The target is a YdhG-like domain-containing protein from Candidatus Lokiarchaeota archaeon.

Target sequence: MSKEVEKYLKKLSSPQKELSERLRFIIKSEFPEIEEKMKYGVPYYDNLFYIVGLKTSVNLGFSIKDLTPDEIALFQGTGKTTRHLKYEKVEDINEEKVRSLLHLVYNKSQLPKSD

Starting nanobody, numbered sequentially along the chain: QVQLVETGGGLVQAGGSLRLSCAASGSTSSLLYRGWFRQAPGKEREFVATINWYIGRTYYADSVKGRFTISRDNGKNMVYLQMHSLKPEDTAIYYCAADRFKKNSYSNRADYWGQGTQVTVSS

This is the structural model for those sequences.
Amino acid sequence: MSKEVEKYLKKLSSPQKELSERLRFIIKSEFPEIEEKMKYGVPYYDNLFYIVGLKTSVNLGFSIKDLTPDEIALFQGTGKTTRHLKYEKVEDINEEKVRSLLHLVYNKSQLPKSD
Amino acid sequence: QVQLVETGGGLVQAGGSLRLSCAASGSTSSLLYRGWFRQAPGKEREFVATINWYIGRTYYADSVKGRFTISRDNGKNMVYLQMHSLKPEDTAIYYCAADRFKKNSYSNRADYWGQGTQVTVSS
């Protein structure tokens, strides 16, 4: 487990700290073997997910590279390679929805690229 | 763009069993909850069961708990309702239903509906 991620989280103000810790817990409990590292100044998970502490919110980021337009519509933002869910309060986190979307993205990333 | 097709309905005596199947086709990967509702003559459509498609967690109406089992086959894009200990009050049209979010699975609303299959339980 990355001590650099723990250092990042300890520096966050409330509620971003509690939001980020809850989202990290969900990711790691769903994928116990997932690689956690600092990338672009924030925690990244197998280059599929990331957690960004913002001034008044936290974004849970998702790679949308392997997703269809209907699947991409489940997320917020306008990026071409990533989208997110934005949280301002811990009670706004729908754990079942988050776990489902993590699996959607993870499973799509594991599909073989065959000819 | 989504089609849901139910099979397995029919006539059965009280205490009997039936298994309903629902085949999904089209753009289905965003449908995170899939399940069953039913509507008896003269009654409102009611929730029966739903399953979270990716993590497999199941939810049941109290009236069917312990008698009905919902399951899925991700590879075949199928959801099943195994019904045991059937009672005359289980007689209804059973609808396959699919949702992006769990809250719709508890209401008399869903993003997509099948055409329904008749289940008749005689005494």

All structures and effects described here come from computer models and have not been checked by experiment.

## Design 1: Y54->F

The substitution Y54->F in the nanobody's CDR2 is computed to be strongly unfavorable. In the starting sequence, which serves as the template until a better design replaces it, Y54 rests against target H103 and L104. Phenylalanine keeps the ring and lacks only the hydroxyl, yet the variant cannot be placed reliably on the target. That hydroxyl has no identified hydrogen bond, so the contacts do not explain the loss.

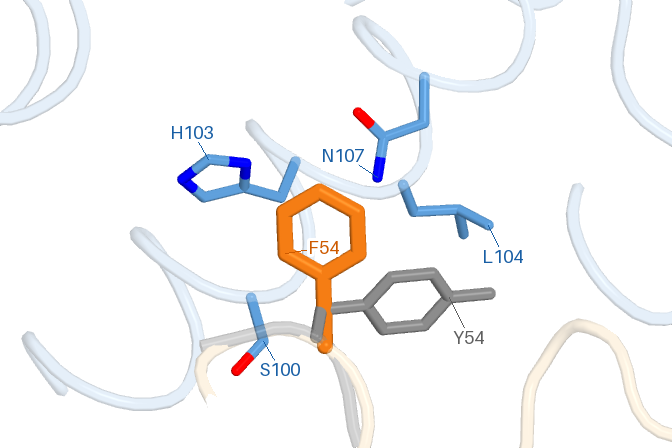
Y54->F laid onto the template's pose near target S100, H103, L104 and N107, with the old side chain gray, the new one orange and target residues blue. Throughout, dashed lines are the polar contacts of just the one model drawn; the discussion ignores those that don't recur across predictions.

## Design 2: S29->L

In CDR1, S29->L is expected to hurt. The template's serine hydrogen-bonds to target E71, whereas the leucine variant has no dependable pose. A hydrocarbon side chain offers a carboxylate no hydrogen-bond donor, which may account for the result.

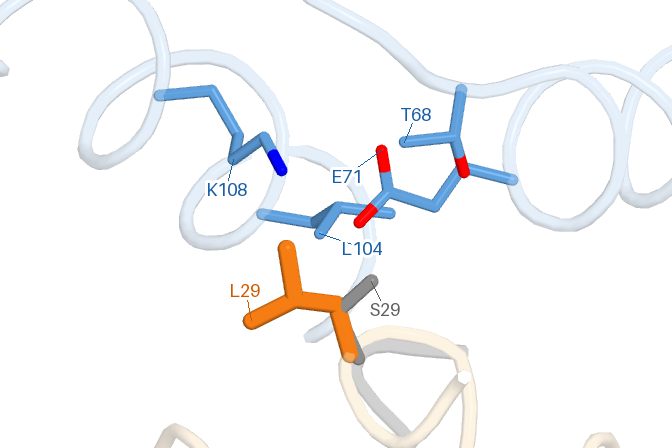
S29->L laid onto the template's pose, with target T68, E71, L104 and K108.

## Design 3: L31->M

With L31->M, also in CDR1, computed binding goes up, and this design becomes the template. Neither side chain touches the target consistently, but nearby contacts change. Binder S29 trades its bond to target E71 for hydrogen bonds to D70, involving both side-chain and backbone atoms. Binder S30 leaves target E71, and Y54 leaves target H103. The benefit appears indirect, perhaps because the more flexible methionine lets the loop settle differently.

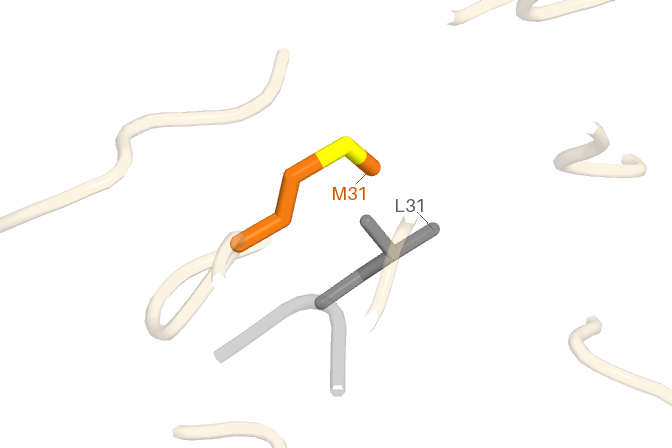
L31->M, with no target residue close enough to be drawn.

## Design 4: F101->L

Computed binding is essentially unchanged by F101->L in CDR3, so the template keeps phenylalanine. The ring lies against target K97, while leucine touches target L74 instead. Binder S29 switches back from D70 to E71, and S30 and Y54 recover their earlier contacts. A smaller nonpolar side chain seems able to do comparable work here.

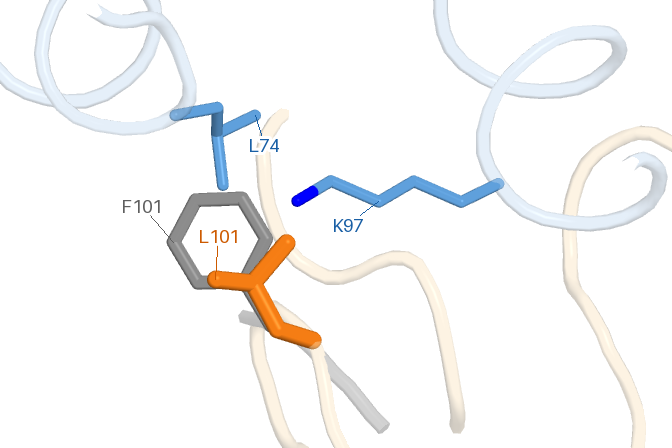
F101->L with target L74 and K97, the template laid onto the new pose.

## Design 5: S105->P

The CDR3 substitution S105->P is computed to be favorable and joins M31 in the template. Neither residue has a lasting contact with the target. In CDR1, however, S27 gains a hydrogen bond to target D70, S29 moves its bonding from D70 to E71, and S30 packs against E71 again. Proline restricts the backbone and may steady CDR3, although the contacts cannot establish this.

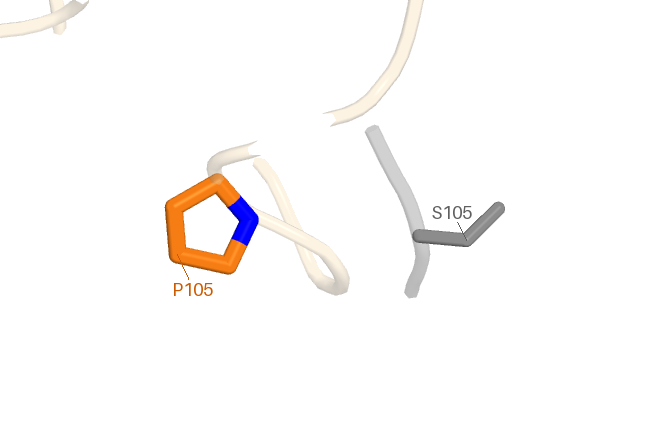
S105->P, the previous template laid onto the new pose, with no target residue near enough to show.

## Design 6: N52->D

Computed binding goes down sharply with N52->D in CDR2. The template's asparagine packs against target E96 and hydrogen-bonds to both E96 and S100, while the variant yields no trustworthy pose. Aspartate has nearly the same shape, but it replaces the amide's donor group with a negatively charged oxygen. Beside a glutamate, this probably turns a hydrogen bond into repulsion.

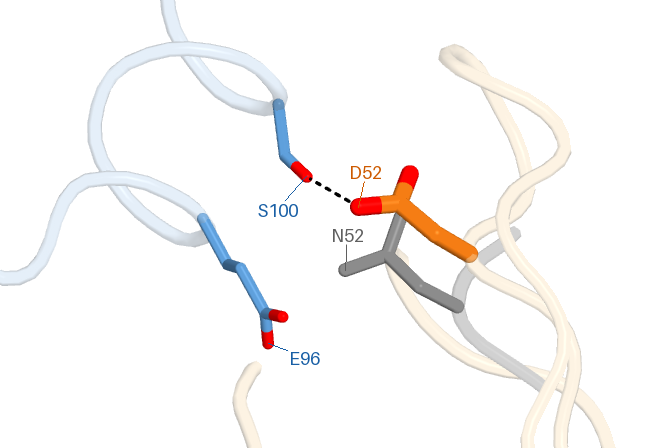
N52->D beside target E96 and S100.

## Design 7: Y33->F

Y33->F in CDR1 is computed to be about neutral, and tyrosine stays. Phenylalanine preserves the packing against target E96 but cannot make the hydrogen bond, and the salt bridge from binder R57 to E96 also disappears. The hydroxyl thus seems dispensable when the ring remains, possibly because E96 has other polar partners.

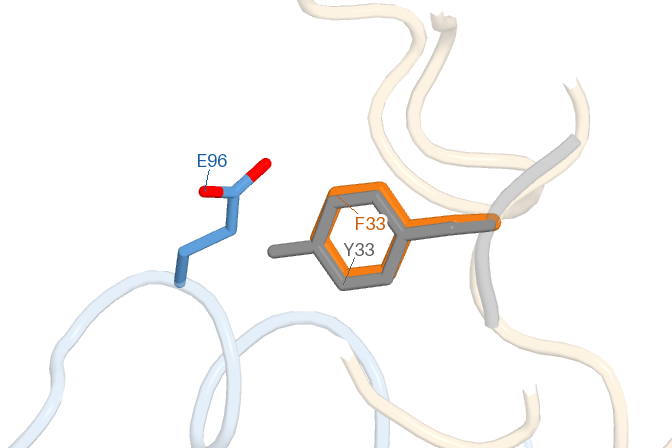
Y33->F beside target E96.

## Design 8: F101->Y

Adding a hydroxyl in CDR3 through F101->Y is expected to hurt considerably. In the current template, the phenylalanine lies against target N94 and K97. Tyrosine keeps both contacts and adds a hydrogen bond to N94, so the contacts alone do not account for the decline. Since leucine was tolerated in an earlier template, the site may prefer a wholly nonpolar group. An extra hydrogen bond need not repay the cost of taking a hydroxyl out of water.

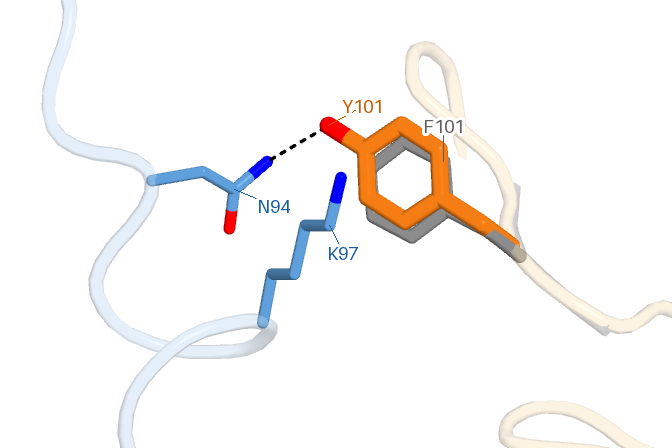
F101->Y with target N94 and K97.

## Design 9: R57->N

R57->N in CDR2 is computed to be highly unfavorable. Arginine forms a salt bridge with target E96, and with asparagine the model finds no convincing placement for the nanobody. The shorter, neutral side chain presumably lacks both the reach and the charge to engage that carboxylate.

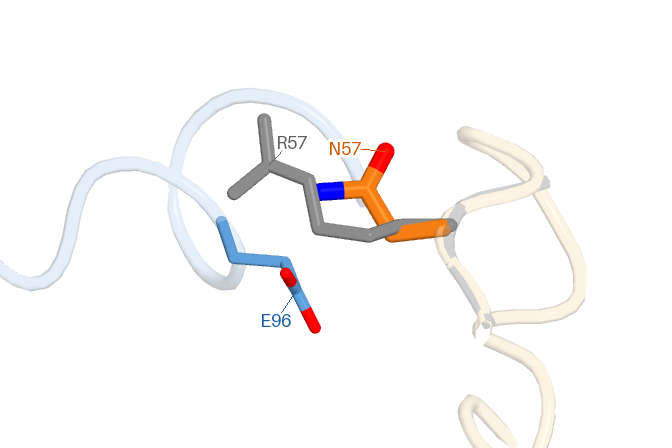
R57->N laid onto the template's pose, with target E96.

## Design 10: I55->G

When I55->G removes a CDR2 side chain, computed binding goes down steeply. Isoleucine packs against target E96 and R99, whereas glycine makes no persistent contact. Its neighbors suffer too: binder N52 loses its hydrogen bond to E96, R57 loses its salt bridge, and Y54 comes away from target S100. Isoleucine probably both covers the carbon portions of the two charged side chains and holds the loop in shape.

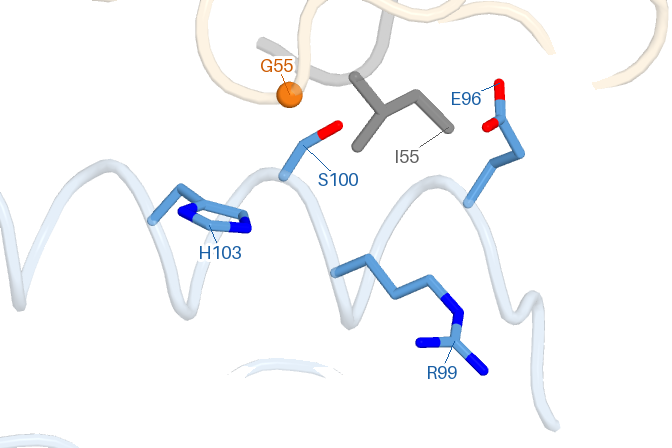
I55->G with target E96, R99, S100 and H103.

## Design 11: I55->H

At the same position, I55->H is expected to hurt badly. In place of isoleucine's packing on target E96 and R99, there is no reliable pose at all. Taken with the glycine result, this suggests that bulk alone is insufficient and that a flat, polar ring is a poor substitute for a branched aliphatic group.

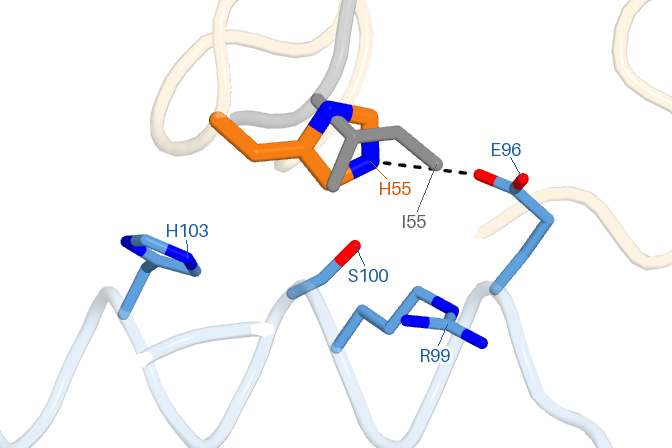
I55->H with target E96, R99, S100 and H103.

## Design 12: S30->K

The CDR1 substitution S30->K is computed to be markedly unfavorable. Serine fits against target D70, E71 and L74. Lysine retains D70 and L74 but forms no salt bridge with either acidic residue. Binder I55 gains contact with target H103, but Y54 loses it, L32 leaves target L101, and Y33 loses its bond to E96. The long side chain may disturb a close fit, despite its complementary charge.

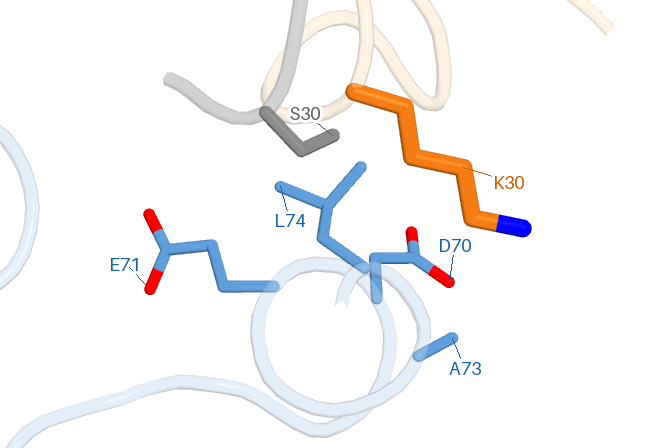
S30->K with target D70, E71, A73 and L74.

## Design 13: L32->Q

L32->Q in CDR1 sends computed binding far down. Leucine packs against target S100 and L101. Glutamine still touches L101 and hydrogen-bonds to S100, but binder Y54 loses its packing on S100 and the R57 salt bridge to target E96 breaks. A polar amide is probably a poor match for this partly hydrophobic stretch of helix, even with a bonding partner.

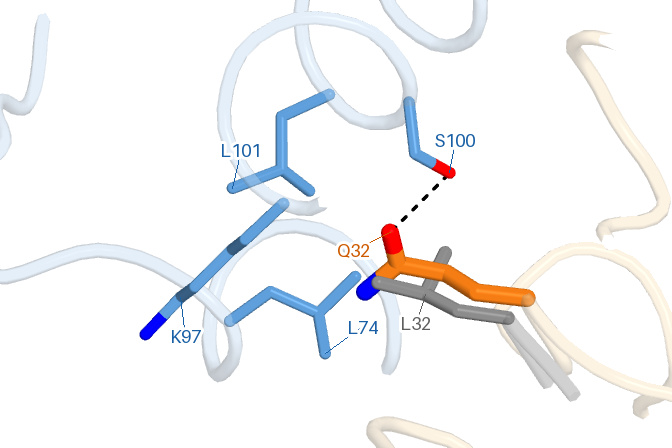
L32->Q with target L74, K97, S100 and L101.

## Design 14: S29->F

Placing an aromatic ring in CDR1 with S29->F is expected to hurt. Serine's hydrogen bond to target E71 gives way to packing against E71 and K108, and binder S27 loses its bond to target D70. Leucine was also unfavorable here, so a small hydrogen-bonding residue seems to suit this acidic edge better than a large nonpolar one.

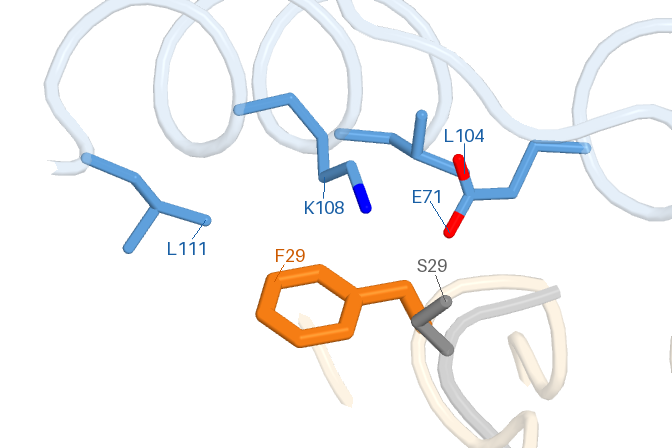
S29->F with target E71, L104, K108 and L111.

## Design 15: R57->I

For R57->I in CDR2, computed binding goes down a long way. The salt bridge to target E96 is gone, and the nanobody adopts a different pose, with isoleucine against target E71 and L74. Both replacements of this arginine upset the original placement, which suggests that its long, positively charged side chain helps orient the binder.

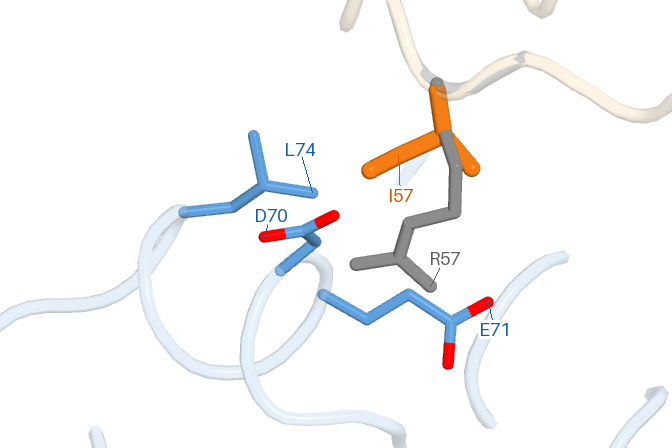
R57->I with target D70, E71 and L74, the template laid onto the new pose.

## Design 16: L32->F

L32->F in CDR1 is computed to be unfavorable. The ring keeps leucine's contacts with target S100 and L101 and also reaches L74 and L104, while binder F101 gains packing on target L74 and L101. In exchange, binder S27 loses its bond to D70, S30 leaves E71, and Y54 leaves S100. Phenylalanine does less harm than glutamine, consistent with a nonpolar site, but its bulk may displace its neighbors.

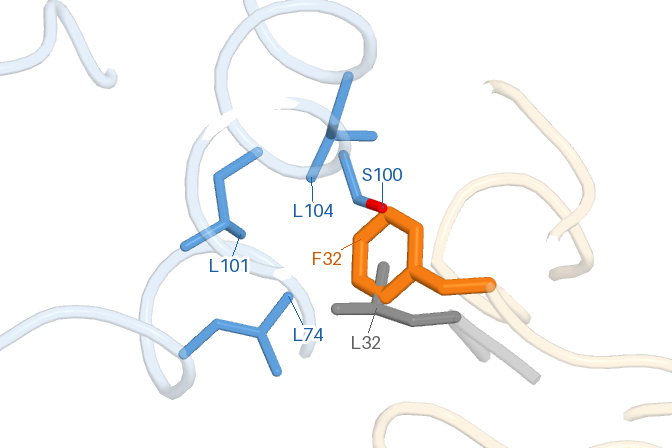
L32->F with target L74, S100, L101 and L104.

## Design 17: N52->Y

Computed binding goes down with N52->Y in CDR2. Tyrosine still packs against target E96 but makes neither of asparagine's hydrogen bonds, to E96 and S100. Binder R57 gains packing on E96, while Y33 loses its bond to it. Together with the aspartate result, this points to a need for a compact, neutral hydrogen-bond donor.

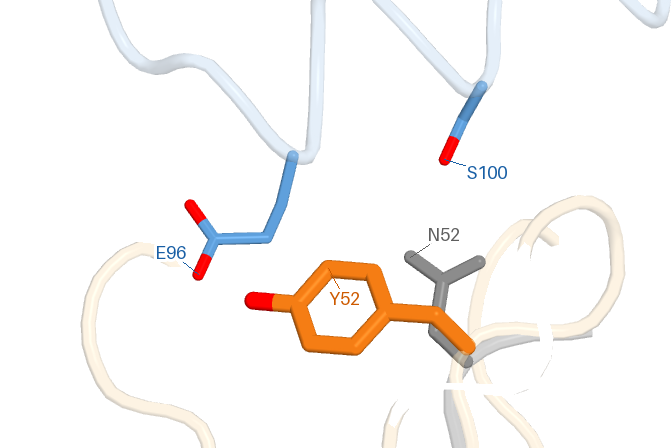
N52->Y beside target E96 and S100.

## Design 18: K103->D

Reversing a charge in CDR3 with K103->D is expected to help, and the substitution is carried into the template. Neither lysine nor aspartate contacts the target steadily. Nearby, binder F101 moves off target N94 and onto L74, a more hydrophobic partner for its ring. The gain may come from this adjustment or from longer-range electrostatics, but the contacts do not settle which.

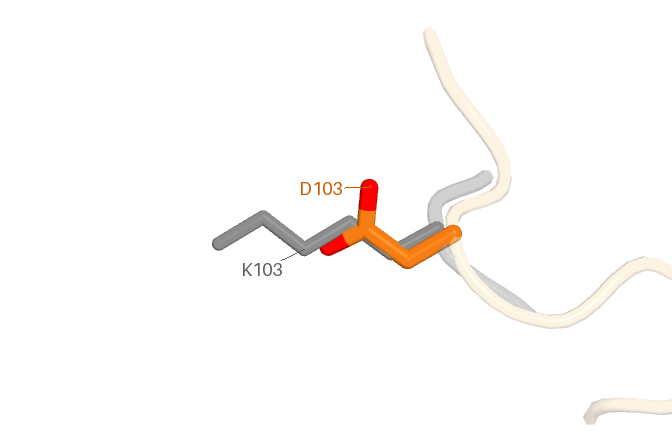
K103->D, with no target residue within drawing range.

## Design 19: S27->T

S27->T in CDR1 leaves computed binding about level, and serine is retained. Threonine preserves the hydrogen bond to target D70 and adds packing against it. The shared hydroxyl seems sufficient, with the extra methyl group contributing little.

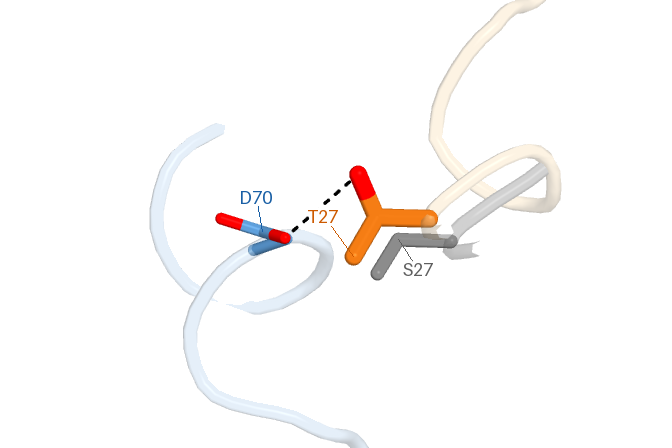
S27->T beside target D70.

## What the predictions favor

The best design combines L31->M, S105->P and K103->D. Its computed binding is far above that of the starting nanobody, and its interface is predicted with confidence.

Final sequence: QVQLVETGGGLVQAGGSLRLSCAASGSTSSMLYRGWFRQAPGKEREFVATINWYIGRTYYADSVKGRFTISRDNGKNMVYLQMHSLKPEDTAIYYCAADRFKDNPYSNRADYWGQGTQVTVSS

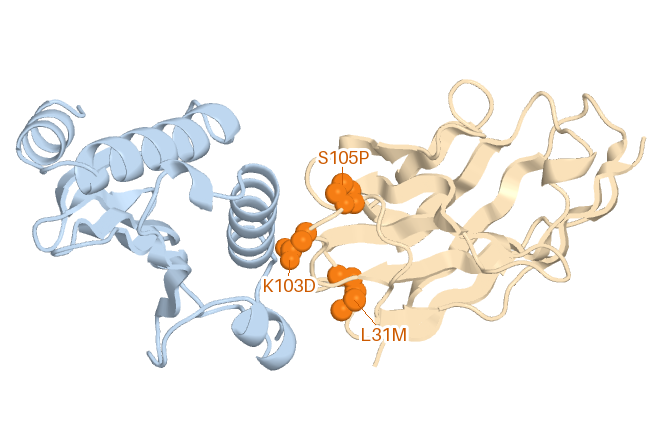
The final complex, with the target pale blue, the binder pale orange and side chains that differ from the start shown as orange spheres.

The predictions favor a binder that spans two helical stretches of the target. On the first, the acidic D70 and E71 suit small hydroxyl-bearing residues: serine or threonine at binder position 27 and serine at 29, with the small S30 packed alongside. Binder R100, which was never varied, bonds to the backbone of target D70 and packs on L74.

On the second stretch, target E96 is the main polar anchor, accepting hydrogen bonds from binder Y33, N52 and Y59. Position 52 favors the neutral amide, which also bonds to target S100, whereas position 33 tolerates the loss of its hydroxyl. Arginine is favored at 57, although its salt bridge to E96 comes and goes and is not among the final model's contacts.

The packing positions are selective. The models favor leucine at binder position 32 against target S100 and L101, tyrosine at 54 against target S100, H103 and L104, and isoleucine at 55 against target E96 and R99. Binder position 101, near target L74 and K97, accepts phenylalanine or leucine.

The changes to avoid are a negative charge facing target E96, large side chains at binder positions 29, 30 and 52, added polarity at 32, 55 and 101, extra bulk at 32, and removal of the I55 side chain or the Y54 hydroxyl. New contacts are often offset by losses nearby. The predicted gains come instead from keeping the contacting residues and adjusting loop positions 31, 103 and 105, which have no steady contact with the target.